Client: My target is a response regulator receiver domain-containing protein from Bacteroidota, and my binder is a nanobody.

Target sequence: MLYHNILLIDDDEDDLEIFQAALQSVTSSVECKTFVKASEALLKLTSKTLIPDLIFLDLNMPVISGQEFLMTIKKDEFLRDIPVIVFSTSSSSRTAEEARNLGAHAFVTKPDNFEDFKRILKSYLGLS

Starting nanobody: QVQLVESGGGSVQAGGSLRLSCAASGSTSGIANMAWFRQAPGKGREGVAVINLLIYYADAVKGRFTISQDNAKNTLYLQMNSLKPEDTAMYYCAALRFLLVGDGAFFPEMYDYWGQGTQVTVSS

In silico complex, binder last:
Amino acid sequence: MLYHNILLIDDDEDDLEIFQAALQSVTSSVECKTFVKASEALLKLTSKTLIPDLIFLDLNMPVISGQEFLMTIKKDEFLRDIPVIVFSTSSSSRTAEEARNLGAHAFVTKPDNFEDFKRILKSYLGLS
Amino acid sequence: QVQLVESGGGSVQAGGSLRLSCAASGSTSGIANMAWFRQAPGKGREGVAVINLLIYYADAVKGRFTISQDNAKNTLYLQMNSLKPEDTAMYYCAALRFLLVGDGAFFPEMYDYWGQGTQVTVSS
């Protein structure tokens, strides 16, 4: 399995719970750390106290936006190689293009049902 | 550069079937989304089917069309069954080097590479 330590950053606690439930339903071998504040995640990443192999990032967050978070880690020599999957309620082409230009690996519009959530995670994590 | 070439279009009566092919050549590594779009005269391009990590269909074609690909041949297919006159359009193959999942995958402005199109005409 390629990914063992996942980081999820989303200020919406309901979305965090849905993501974690979907992840637990498709695998038991992946660790997931969650943050509601991008600044706390960034502090742990830059201090190397947290070393994830995959990041799921919501763009629509207060104070520090997901765009600002993404820009910061992609400038860092050691963090820029960590793949970032943007998980957003927005489906606008402008938002997706911004994420692409900032160095995201993928842009995923948050699905509106749990089964689609599970299918996306299974497919991306290679758990078919 | 990626080149996309569609084939398999033609005229068919309502209820008939057609199979479209799209051959991809050039630097195809890194393509993450492939899709079929269609455009009727005087209309904008609309998404028909997308294949990436998942498979997505427009509501109008669900149950009638099947998208597939053969990675060994770098070829995308669209099997079109139970064709209706409203399916008459120019069909385009499109490709994108960025993984785009969900409703955004149907936005034509996100796609970098396009074929020349193949005409499908369905008579009543």

How does the starting design sit on the target?

Consultant: Every structure and outcome here comes from computational prediction, and none has been measured. Residues are numbered sequentially along each chain, without an antibody numbering scheme.

The nanobody makes most of its contacts through CDR3. Its L99 and V101 form backbone hydrogen bonds with a target strand, at F107 and T109, while its F98 rests against target R100, H105, A106 and F107. Further along the loop, binder F107, E109 and M110 gather around target S93, and binder D112 forms a salt bridge with target R100. From CDR2, L53 and L54 lean on the target helix carrying R119, I120, S123 and Y124. Note that each chain has an F107.

Client: What does the replacement L96W in the nanobody do?

Consultant: It is predicted to destabilize the complex greatly. Binder L96, in CDR3, only grazes target R100, and with tryptophan there the nanobody cannot be placed on the target with confidence. The large ring may not fit at the base of the loop, though the contacts do not establish a cause.

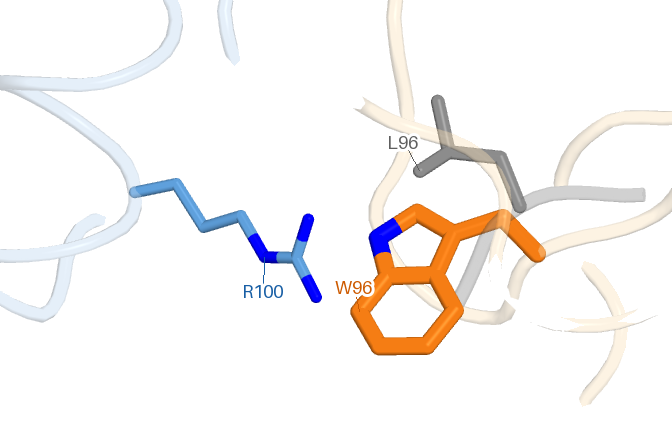
L96W near target R100, with the old side chain in gray, the new one in orange and the target's residues in blue. Throughout, dashed lines are the polar contacts of just the one model drawn; some don't hold up in repeat predictions, and the text doesn't count them.

Client: How about F98Y?

Consultant: This variant is predicted to destabilize the complex. Tyrosine lies against the same target residues as phenylalanine, namely R100, H105, A106 and F107, so the contacts alone do not explain the loss. One possibility is that the added hydroxyl becomes partly buried without a hydrogen-bond partner to replace water.

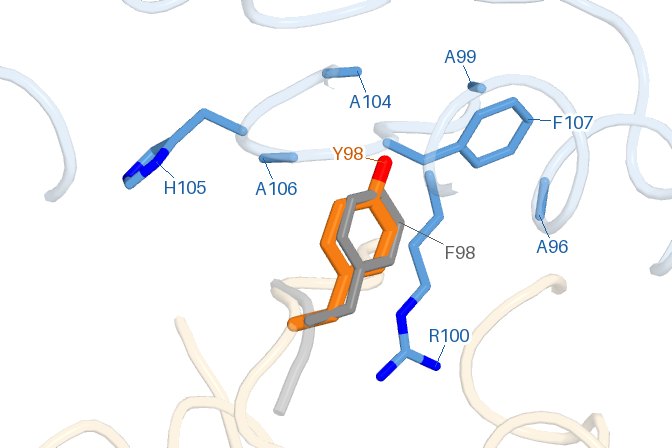
F98Y among target A96, R100, H105, A106 and F107.

Client: What happens with L99F+D112Y?

Consultant: A large destabilization is predicted. In the starting design, binder L99 touches target A106 and Y124 and bonds to the backbone of target F107, while binder D112 pairs with target R100. The variant has no reliable placement. It both adds bulk beside the strand and removes a negative charge, and this pair cannot tell us how much each change matters.

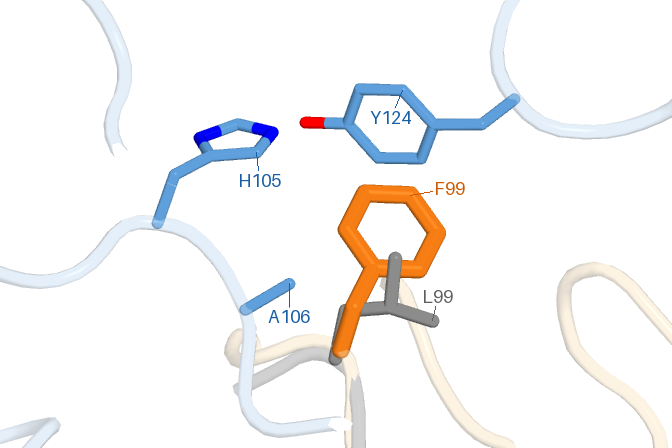
L99F beside target H105, A106 and Y124.

Client: And L53N+M110T?

Consultant: Together they are predicted to destabilize the complex. In CDR2, L53 lies against target S123 and Y124 and makes a backbone hydrogen bond to S123, whereas asparagine hardly reaches either. In CDR3, M110 spans target S93, A96 and E97, but threonine keeps only S93. Nearby, binder L100 trades target F107 for A96, and binder V101 gains target Y124. Both new side chains are more polar and cover less of the target, which plausibly explains the loss, though their effects cannot be separated.

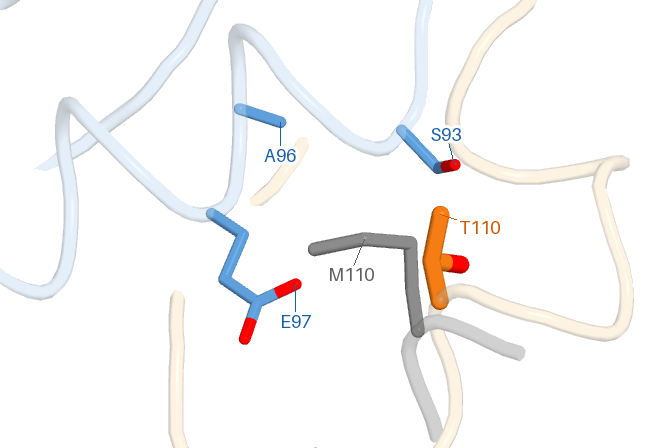
M110T with target S93, A96 and E97.

Client: What about F107L+M110L in the binder?

Consultant: The prediction is again a destabilized complex, so the starting design remains the best design so far. Leucine at binder position 107 keeps target S92 and S93 but loses the ring's contact with S91. Leucine at 110 meets target S93, A96 and E97, just as methionine does. The cost could come from the shorter reach at 107, or from a branched side chain fitting less well than flexible methionine at 110.

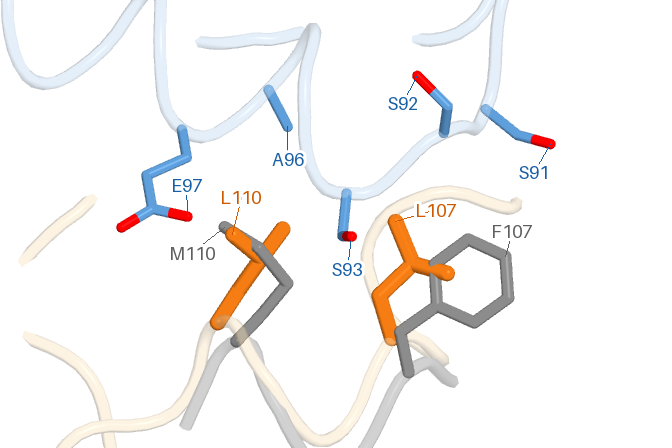
Binder F107L and M110L alongside target S91, S92, S93, A96 and E97.

Client: How does L54I+R97L fare?

Consultant: It is predicted to stabilize the complex and becomes the best design so far. Isoleucine at binder position 54 touches target R119 and I120, as leucine does. In CDR3, R97 has no consistent target contact, while the new leucine brushes target R100. Binder F107 also loses its contact with target S91.

These small shifts do not account for the gain. Removing a positive charge near target R100 might ease repulsion, but this variant alone cannot assign the credit. Both replacements carry forward.

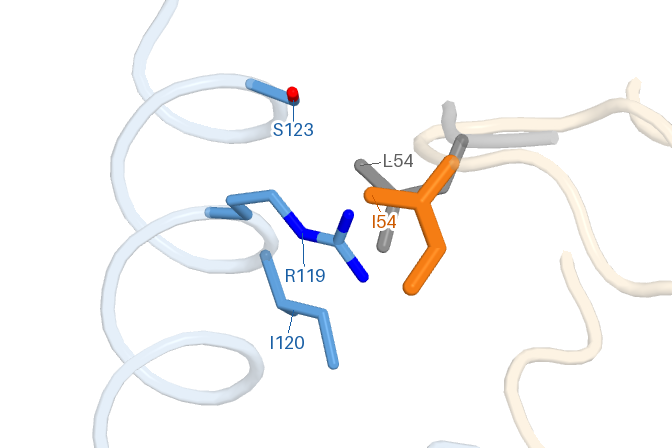
L54I against target R119, I120 and S123.

Client: On that background, what does binder F107D do?

Consultant: F107D is predicted to stabilize the complex further, and it is kept. The phenylalanine rests on target S92 and S93, while aspartate stays against S93 and forms a hydrogen bond with it. Binder E109 gives up its own hydrogen bond and contact with that serine, and binder L53 loses its backbone hydrogen bond to target S123. A gain despite those losses suggests that this serine-rich patch suits a small hydrogen-bond acceptor better than a hydrophobic side chain.

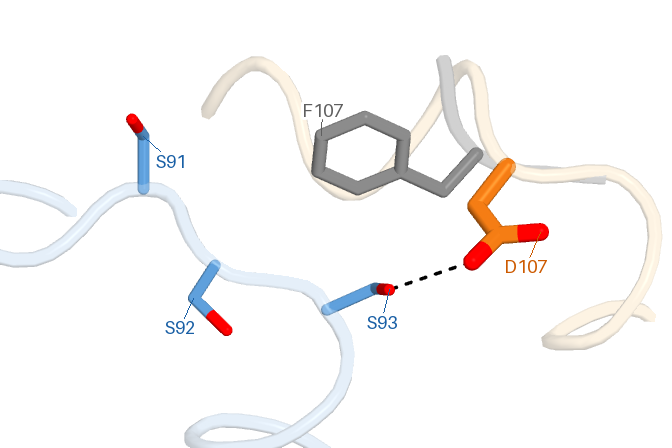
Binder F107D beside target S91, S92 and S93.

Client: What does V101I change?

Consultant: Predicted stability is essentially unchanged, so valine stays. Either residue makes the backbone hydrogen bonds to target F107 and T109 and touches V108. Isoleucine also reaches target I120, to no evident benefit. This position probably contributes largely through its backbone, and both of these beta-branched residues suit a strand.

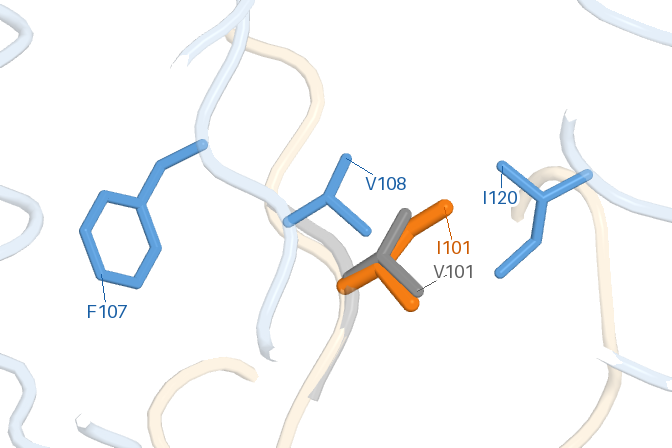
V101I with target F107, V108 and I120.

Client: And F98D+M110S?

Consultant: That pair is predicted to destabilize the complex severely. In the best design so far, binder F98 lies against target R100 and residues 105 to 107, and binder M110 touches target S93 and E97. With aspartate and serine, no dependable bound arrangement emerges. Exchanging two large hydrophobic side chains for small polar ones probably removes too much packing, but neither can be singled out.

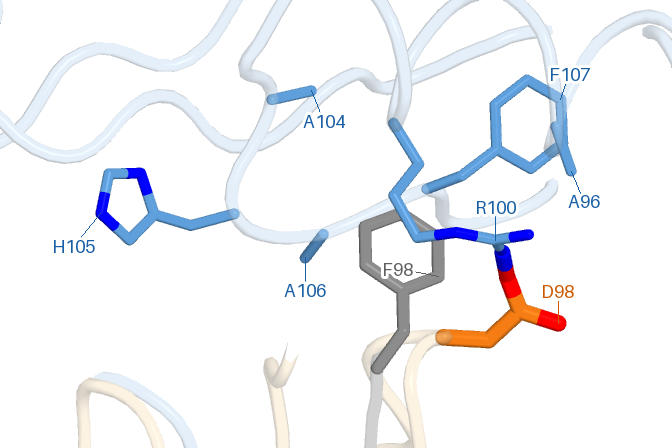
F98D among target A96, R100, A104, H105, A106 and F107.

Client: What about D112Y on its own?

Consultant: Even alone, it is predicted to destabilize the complex greatly. Tyrosine lies against target R100 and hydrogen-bonds to it, but the aspartate's salt bridge is gone. A neutral contact seems a poor substitute for pairing opposite charges here. This replacement could also be enough to explain the result for L99F+D112Y, which leaves the effect of L99F unknown.

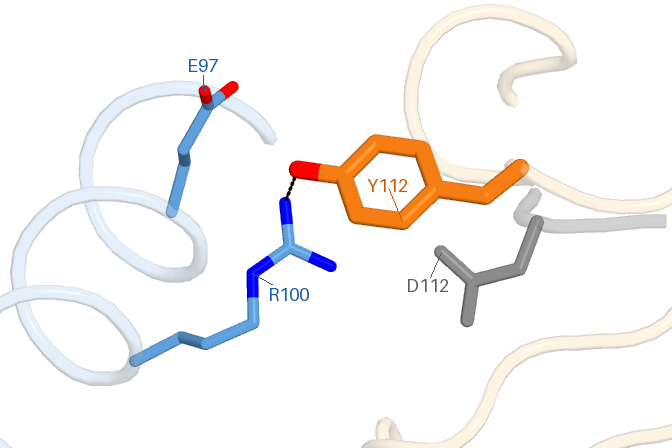
D112Y near target E97 and R100.

Client: What if I54L puts the original leucine back?

Consultant: The reversal is predicted to stabilize the complex, giving a new best design so far. In this background, binder I54 touches only target R119, while leucine reaches D116, R119 and I120. Leucine branches further from the backbone, which may let it lie better along the helix. This also points to R97L as the likely source of the gain from L54I+R97L, although F107D has changed the background in between.

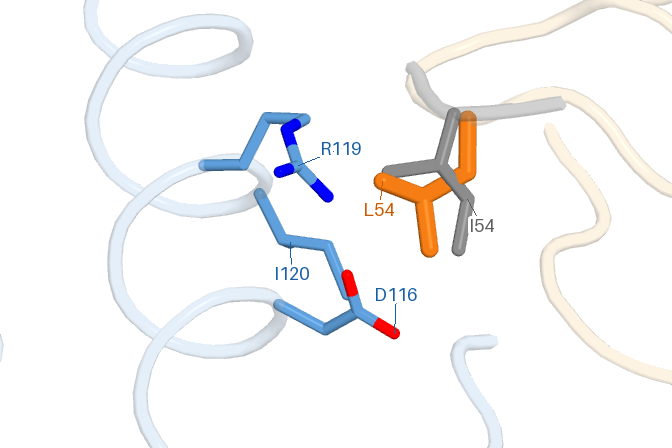
I54L against target D116, R119 and I120.

Client: What does F98V+G104N do?

Consultant: The complex is predicted to be strongly destabilized. Beforehand, binder F98 sits against target R100, H105, A106 and F107, and binder G104, also in CDR3, shares a backbone hydrogen bond with target S91. Afterwards, the nanobody's position is uncertain. Valine may be too small to fill the ring's place, and asparagine may disturb a turn that glycine allows. Either or both could be responsible.

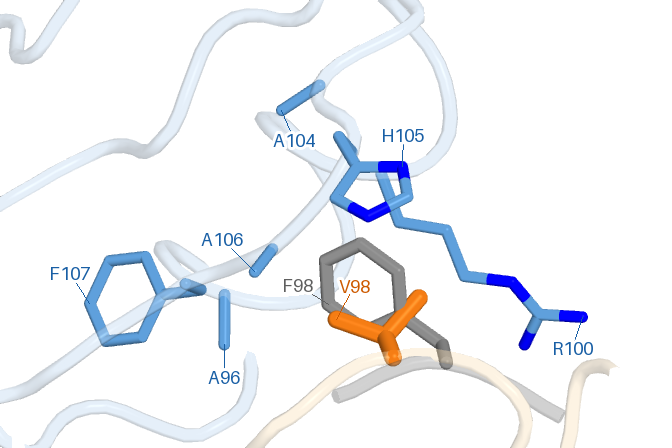
F98V among target A96, R100, A104, H105, A106 and F107.

Client: How does L54M compare with the best design so far?

Consultant: It is predicted neither to stabilize nor to destabilize the complex appreciably, and leucine is retained. Methionine covers the same target residues, D116, R119 and I120. That fits the idea that the site favors a hydrophobic side chain with enough reach and no branch next to the backbone.

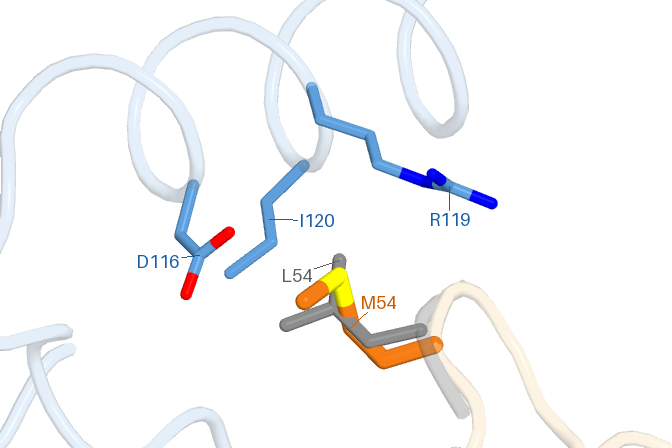
L54M against target D116, R119 and I120.

Client: What happens with L96P?

Consultant: Proline is predicted to destabilize the complex sharply. The leucine's glancing contact with target R100 disappears, and binder M110 loses target A96. Those changes look small for such a large effect. Since tryptophan also fares badly here, L96 may support the shape of CDR3 in a way that neither a bulky ring nor a backbone-constraining proline can.

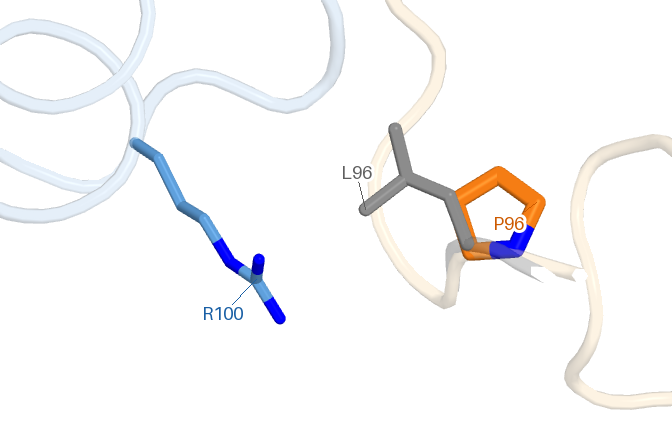
L96P near target R100.

Client: And L99W+D112T?

Consultant: This variant is predicted to destabilize the complex heavily and is not kept. Binder L99 normally fits against target A106 and Y124 while bonding to the strand, and binder D112 pairs with target R100. With both replaced, there is no trustworthy model of the complex. Losing the charge is a likely contributor, given D112Y, but the effect of tryptophan is not isolated.

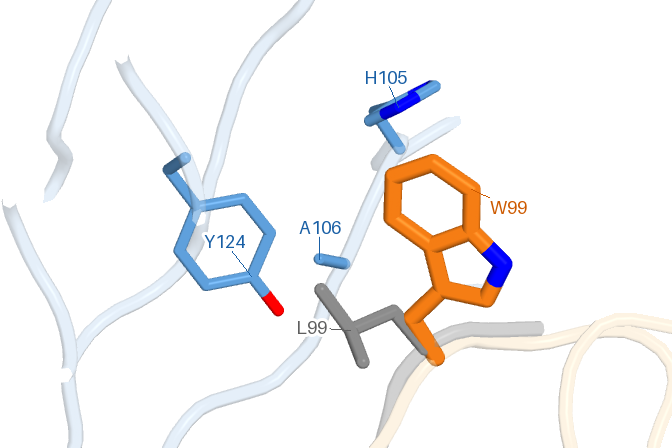
L99W beside target H105, A106 and Y124.

Client: Which design comes out best overall?

Consultant: It is the starting nanobody with R97L+F107D. It is predicted to stabilize the complex greatly relative to the start, and its interface is modelled with confidence.

Final nanobody: QVQLVESGGGSVQAGGSLRLSCAASGSTSGIANMAWFRQAPGKGREGVAVINLLIYYADAVKGRFTISQDNAKNTLYLQMNSLKPEDTAMYYCAALLFLLVGDGAFDPEMYDYWGQGTQVTVSS

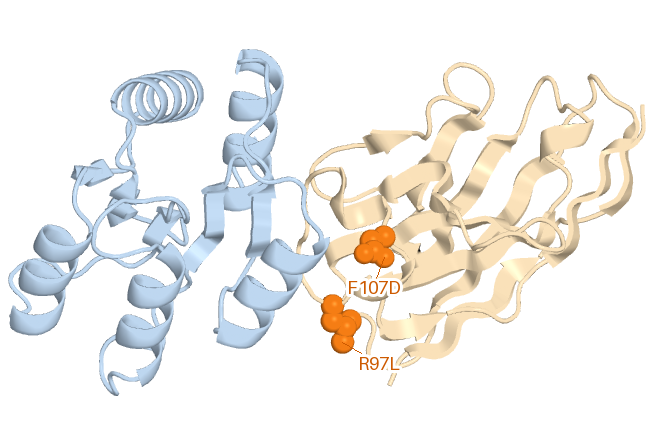
The whole final complex, with the target in pale blue, the binder in pale orange and the side chains from R97L and F107D as orange spheres.

Client: What does this target want from a binder?

Consultant: The predictions favor a CDR3 that pairs with the target strand through the backbones of L99 and V101, with phenylalanine at 98 alongside and aspartate at 112 facing target R100. Around target S93, they favor aspartate at binder position 107 and retain methionine at 110, with binder G104 bonding to target S91. On the helix from target D116 to Y124, they favor hydrophobic CDR2 side chains: leucine at 53, and leucine or methionine over isoleucine at 54. Binder position 101 accepts valine or isoleucine, and leucine appears preferable to arginine at 97.

In the binder, they argue against tryptophan or proline at 96, tyrosine at 98 and losing the negative charge at 112. Small residues at 98, aromatics at 99, polar residues at 53 or 110 and replacing G104 also look unfavorable, though that evidence comes only from paired replacements.